Scientist: A phenylalanine sits out on a loop of our target, a domain of unknown function from Eubacterium rectale. We start with a 65-residue minibinder.
Target: MVSEKLEKHICDTIKEWQMKIGYQEEPMKLYYPEESLRGLLDIPEDTDLYEALAWFINEVQARLGVIKCSNNGDRYCLEIPPVGCKYIAEEIKDSAFLKDFLEIITSKKGSLEQIADCFRKYDENFVLEDRTADGLGHVYYFTNTDIDDYMYCVESDDFGITYHRFVREDYEKLLNEGGHHHHE
Starting binder: MSESDIIERAIRILERIIFRLYGDPDEITIEIIKYYDEEGVLLIHIFGKDEDGNILLDLLLVIKN

Folding the sequences together gives this model.
Amino acid sequence: MVSEKLEKHICDTIKEWQMKIGYQEEPMKLYYPEESLRGLLDIPEDTDLYEALAWFINEVQARLGVIKCSNNGDRYCLEIPPVGCKYIAEEIKDSAFLKDFLEIITSKKGSLEQIADCFRKYDENFVLEDRTADGLGHVYYFTNTDIDDYMYCVESDDFGITYHRFVREDYEKLLNEGGHHHHE
Amino acid sequence: MSESDIIERAIRILERIIFRLYGDPDEITIEIIKYYDEEGVLLIHIFGKDEDGNILLDLLLVIKN
């Protein structure tokens, strides 16, 4: 089992929030389905997840502080203490891509074409998919996942832009469970 | 479309995605943080949270004139 993927995902998530809304002197609560944690820790289905999480918490404590873990049914909450959020704010470098992307998204004249140009700057082989029929908007991602492995969902219309992103597993789940039915 | 209509549409998008990812959670709380940047662009962060305060989905809505 490995600690690097889950630690990276925690840091990426909190860093994005800090880049969007600024550093907050509060704990951050992150939600993880069990299968997501197993994938990020690289453990098989028969490994005790509670023991793996206890190991993970100890492995990252020097950087992220004492993470609190709780389970409520099929959901796991990892609570990152303020000292961990401060570490992320001060020691984790902002992604140059994500900074450029958020600047385009939040600009008055930001467009889907400028977003495409931003992805192309970092990977000429980036992918753009039209998933508006699936309720996911326009989906941008890199083929070279070493650059960034998130799926970026963007809708644009006359009033503005709507943005959110997913880890790849969640995006694939949405496509497999999505259909012609939406709850509207 | 009014600002409130746009926000309501975004909330419906967020709730729909949460349904598809997690099923029908018993209780979803919507938290909204909004502010204007230096260019006058309205930025609205919409969080769908469960009963324990876990963020299930974070959506950024950027309103341009």

Colleague: That is the target's F159. All structures and binding effects here are computed estimates, untested by experiment.

Scientist: The first step edits the binder with Y22->F/D52->N/L61->R. Is the effect on affinity positive, negative or null?

Colleague: Strongly negative, as predicted, with no reliable pose. In the parent, helical Y22 rests against target Y31, loop residue D52 hydrogen-bonds to target K29 and N72, and L61 on strand 3 meets F159. A charge may suit that greasy contact poorly, but no edit is isolated.

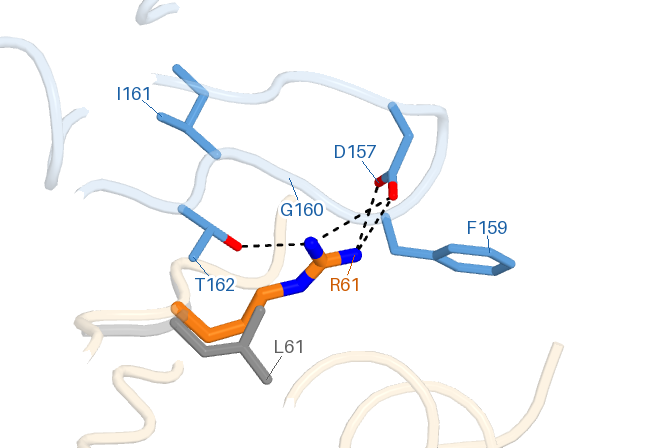
L61->R near target F159 and T162, with the old side chain gray, the new one orange and target residues blue. These views use one predicted model apiece and draw its polar contacts as dashes; the description keeps to bonds found in a majority of the models.

Scientist: Suppose I say N54->F impairs recognition. True?

Colleague: Not true; predicted recognition improves. On strand 3, asparagine lies against target C77. Phenylalanine keeps that contact and adds target K29, whose long hydrocarbon stem plausibly suits a ring. This becomes the parent.

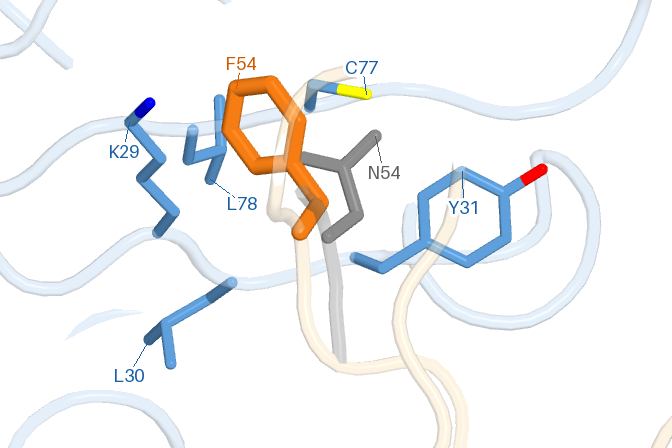
N54->F beside target K29, Y31 and C77.

Scientist: How does V41->H rank against that parent?

Colleague: Far below it in predicted binding, so we keep valine. It sits on strand 2 against target K108, while the histidine variant has no dependable placement. A larger, polar ring may fit that spot badly.

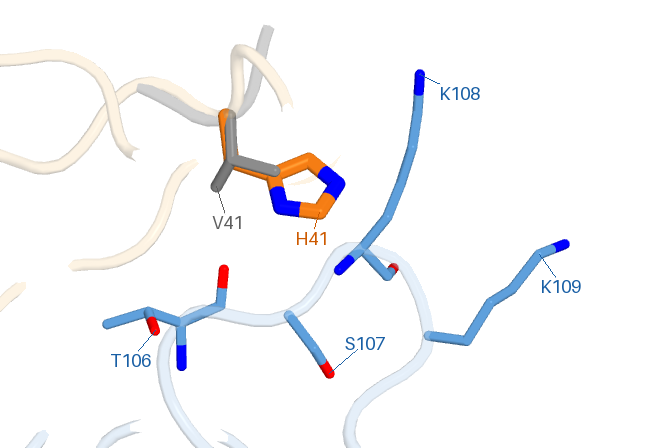
V41->H laid onto the parent's pose, near target T106 and K108.

Scientist: Is D50->Q a gain or a loss?

Colleague: A large predicted loss, leaving the pose uncertain. This strand 2 aspartate pairs with target R75 in the starting design but only grazes target Y31 in the parent. Its charge may matter near those basic residues, though so faint a contact explains little.

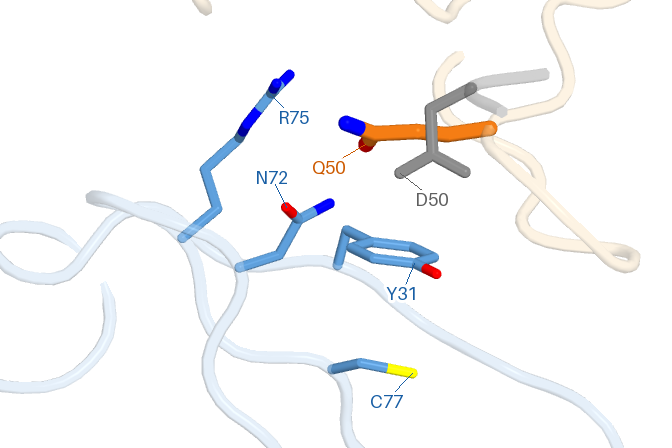
D50->Q near target Y31, N72 and R75.

Scientist: Does V62->I improve binding?

Colleague: No, the prediction is roughly neutral, and valine stays. Both strand 3 residues nestle against target I105 and T106 and bond backbone to backbone with target I161. Isoleucine also packs against I161, and binder K64 gains a hydrogen bond to the I105 backbone, without evident benefit.

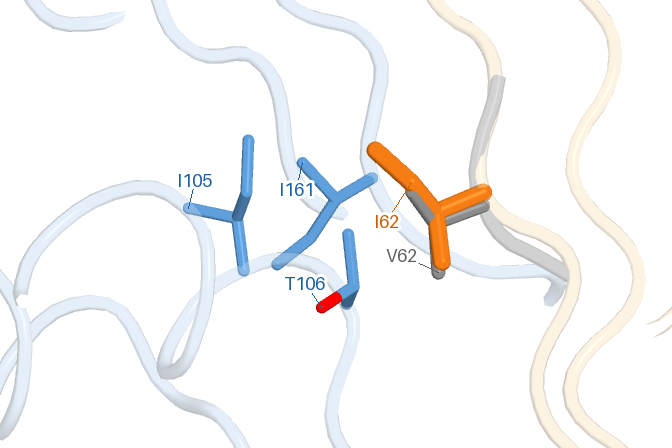
V62->I among target I105, T106 and I161.

Scientist: Would L60->V bind better or worse?

Colleague: Much worse, the predictions say, with no convincing complex. Leucine on strand 3 pairs its backbone with target Y163 and leans against that residue. Valine could make the same backbone bond, so I suspect its shorter reach. Leucine stays.

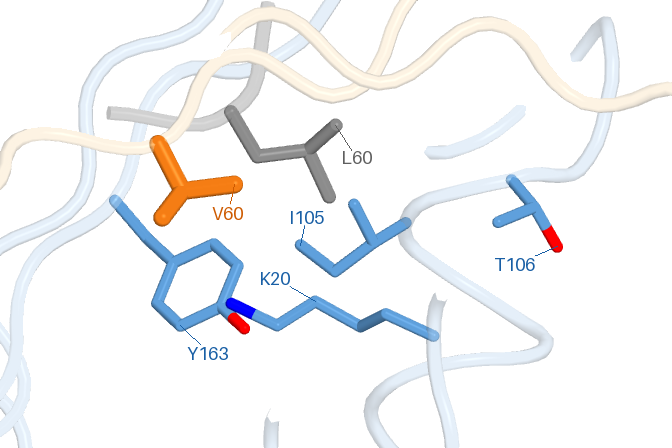
L60->V near target I105 and Y163.

Scientist: What sign does the effect of R16->S take?

Colleague: Positive for predicted affinity, and we carry it forward. Neither residue at this helix position touches the target consistently, so the contacts offer no explanation.

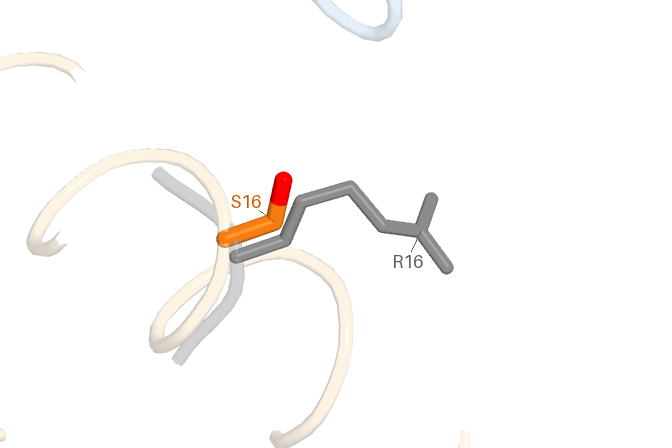
R16->S, with no target residue close enough to draw.

Scientist: I17->H/H45->N/L57->D would impair recognition. True?

Colleague: True; predicted recognition falls sharply, and no pose is trustworthy. In the parent, helical I17 lies against target H164, F166 and L174, H45 on strand 2 meets target K20 and I21, and L57 on strand 3 brushes target F166. Losing hydrophobic cover could be costly, but this step cannot assign blame.

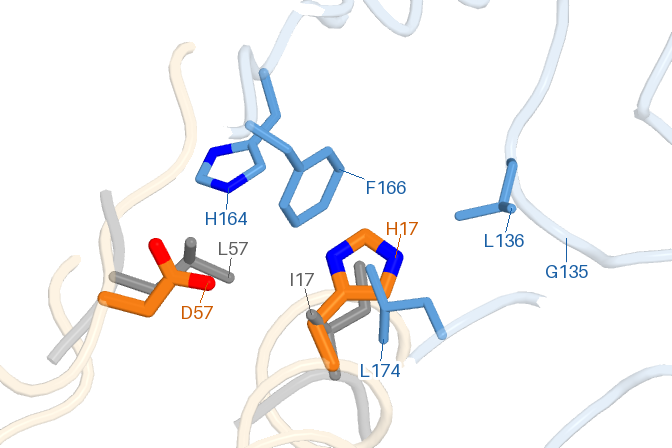
I17->H/L57->D near target H164, F166 and L174.

Scientist: Where does A10->R rank?

Colleague: Far below the parent in modelled binding, without a settled pose. This helical alanine makes no lasting target contact. Arginine may crowd the interface or the binder's own fold, but the contacts cannot tell us.

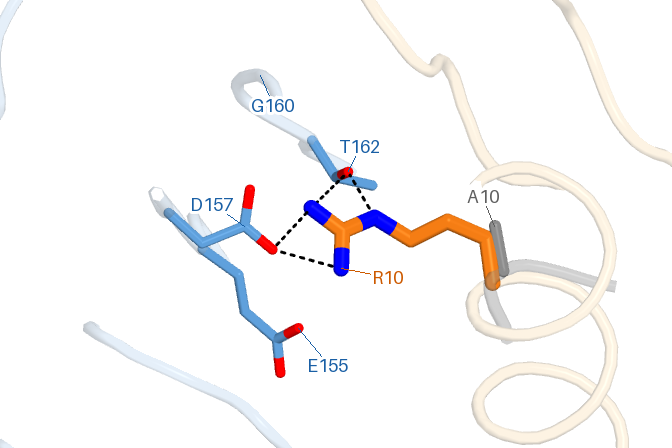
A10->R near target E155, D157 and T162.

Scientist: And G40->Y/H45->L, gain or loss?

Colleague: A heavy predicted loss, with no credible placement. Both lie on strand 2, where G40 has no stable target contact and H45 rests on target K20 and I21. Replacing glycine might strain the fold, though either edit could be responsible. Neither is kept.

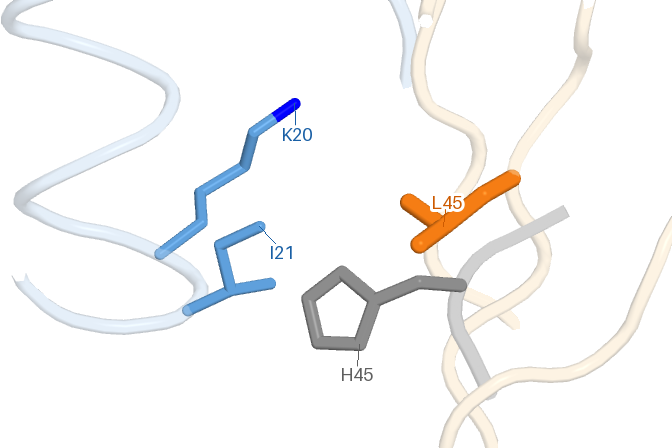
H45->L laid onto the parent's pose, beside target K20 and I21.

Scientist: Does D37->N/F47->I/D58->N improve binding?

Colleague: Yes, in the prediction, and all three join the parent. On strand 1, D37 merely skims target T106, whereas asparagine hydrogen-bonds to its backbone. On strand 2, isoleucine reaches target W17, where phenylalanine had no regular partner.

On strand 3, D58 forms a salt bridge with target K20 but sits near the like charge of target E16. Asparagine hydrogen-bonds to K20 and packs against W17, plausibly easing repulsion. Binder I55 also gains a backbone bond with target K29. The credit cannot be divided.

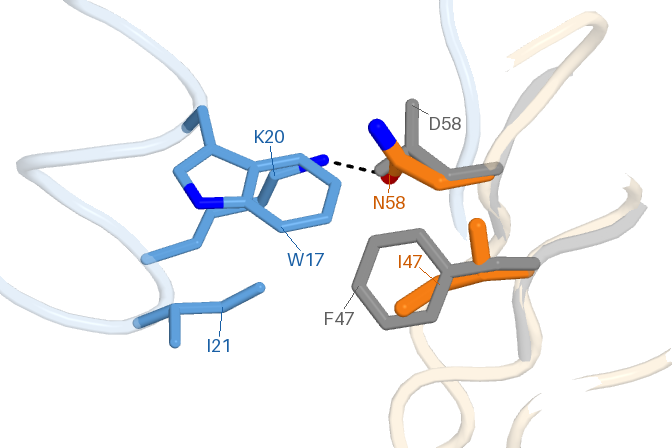
D58->N/F47->I beside target W17, K20 and I21.

Scientist: Would I13->K/H45->N bind better or worse?

Colleague: Better, by prediction, so both are kept. Helical I13 hardly reaches target G135, while lysine hydrogen-bonds to that backbone and forms a salt bridge with target E155. At 45, asparagine retains target I21 but gives up packing against K20. The new charge pair is an appealing explanation, though it is not isolated.

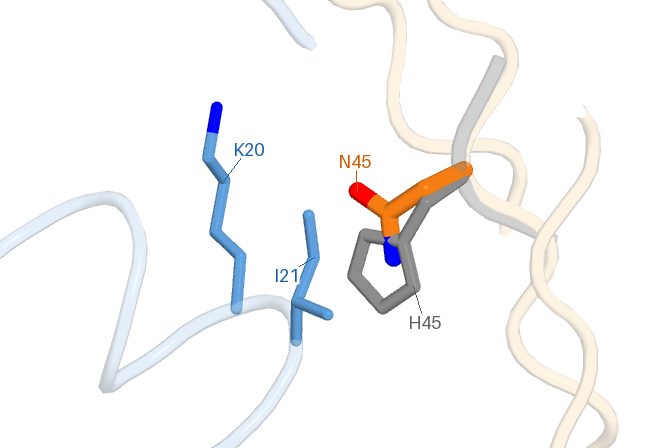
H45->N beside target K20 and I21.

Scientist: Is L57->D alone positive, negative or null?

Colleague: Positive for computed affinity, giving a new parent. Leucine now rests against target H164; aspartate keeps that contact and adds a hydrogen bond, which may explain the gain. The helix contacts also rearrange, with binder I17 exchanging target L174 for H164.

Both L57->D and H45->N appeared in the earlier losing trio. That casts suspicion on I17->H, although the parent has since changed.

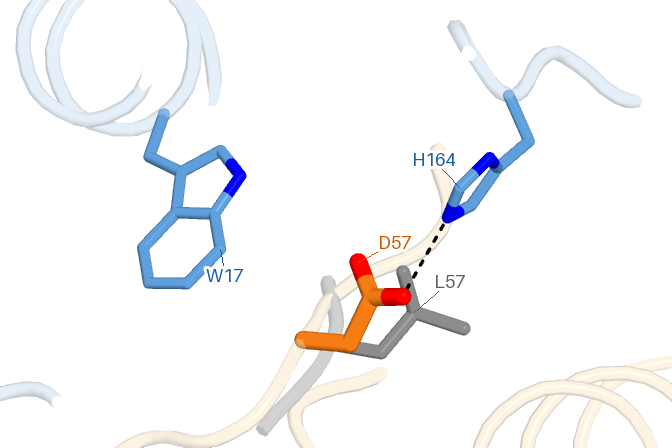
L57->D near target W17 and H164, with the old binder laid onto the new pose.

Scientist: N45->Q/V62->L would impair recognition. True?

Colleague: True, predicted recognition weakens, and the parent stands. N45 by now hydrogen-bonds to the backbone of target K20; the longer glutamine keeps only the I21 contact. Leucine at 62 holds target T106 and the I161 backbone bond but loses I105. The pose shifts too, and binder K13 releases target G135. Either edit might disturb the fit.

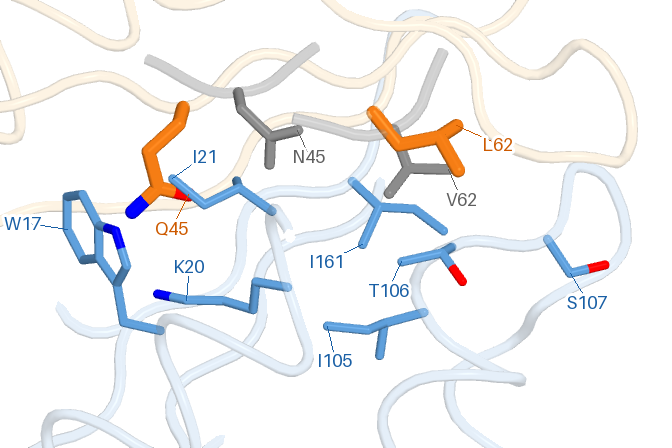
V62->L/N45->Q near target K20, I21, I105 and T106.

Scientist: How does I6->S rank?

Colleague: Below the parent in expected binding. This helical isoleucine packs against target F159, which serine scarcely touches. Small and polar, it probably leaves the ring poorly covered, and contacts gained elsewhere apparently do not compensate.

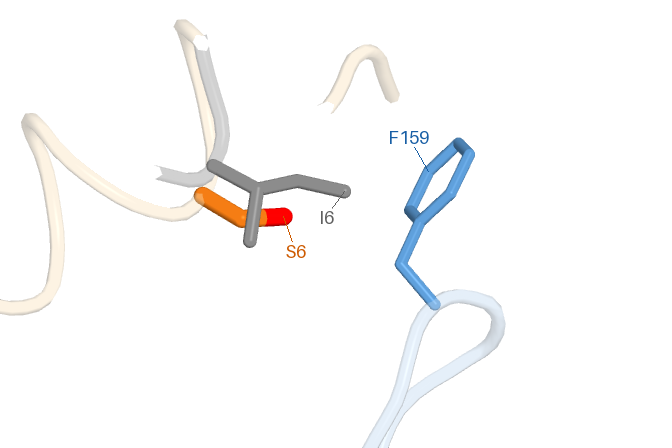
I6->S beside target F159.

Scientist: Is K13->M/K49->M/V62->F a gain or a loss?

Colleague: A large predicted loss. Methionine at 13 touches target L136 but forfeits the E155 salt bridge and G135 hydrogen bond. At 49, on strand 2, methionine loses the salt bridge to target E26. Phenylalanine at 62 adds target K20 and Y163, yet the pose shifts and binder Y22 leaves target Y31. Lost charge pairs and excess bulk are both plausible causes.

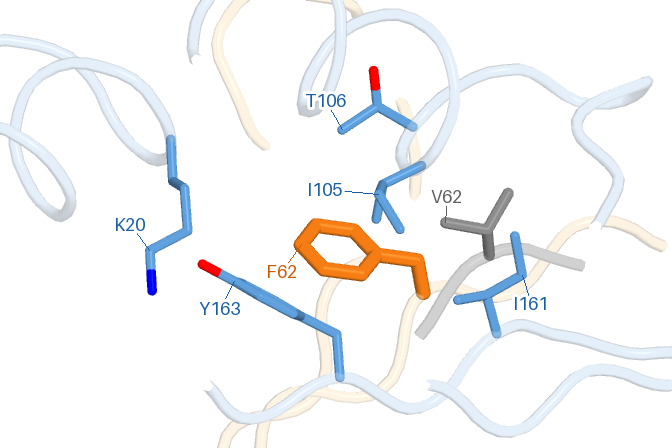
V62->F among target K20, I105, T106 and Y163.

Scientist: Which design comes out best overall?

Colleague: The one carrying I13->K/R16->S/D37->N/H45->N/F47->I/N54->F/L57->D/D58->N. Its predicted binding is far better than the start's, with a confidently modelled interface.
Final binder: MSESDIIERAIRKLESIIFRLYGDPDEITIEIIKYYNEEGVLLINIIGKDEDGFILDNLLLVIKN

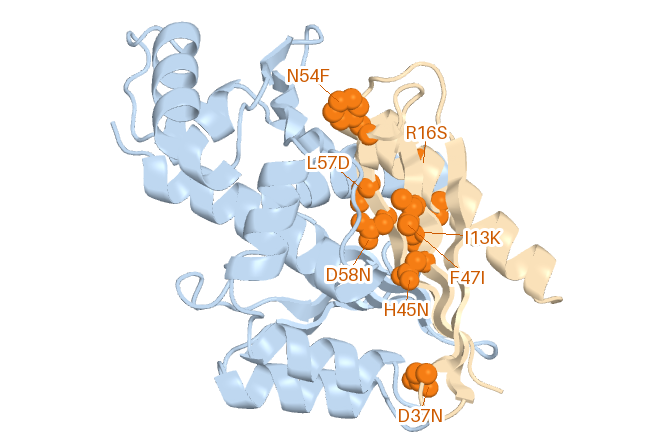
The final complex, with the target pale blue, the binder pale orange and side chains changed from the start as orange spheres.

Scientist: So what does this target want from a binder?

Colleague: The predictions favor a strand that bonds backbone to backbone with target I161 and Y163, carrying leucine at binder position 60 and valine or isoleucine at 62. They favor nonpolar binder side chains elsewhere too: I6 against target F159, F54 by target K29, V41 against target K108, and I17 and L21 over target F166.

Polar binder residues do well where they have partners, especially D57 with target H164. With less certain individual credit, K13 and K49 meet target E155 and E26, while N37, N45 and N58 supply hydrogen bonds around target T106 and K20.

The predictions argue against shortening binder residues 6 or 60, or placing arginine at 10, histidine at 41 or glutamine at 50. Leucine and phenylalanine at 62 also warrant caution, although they appear only alongside other edits.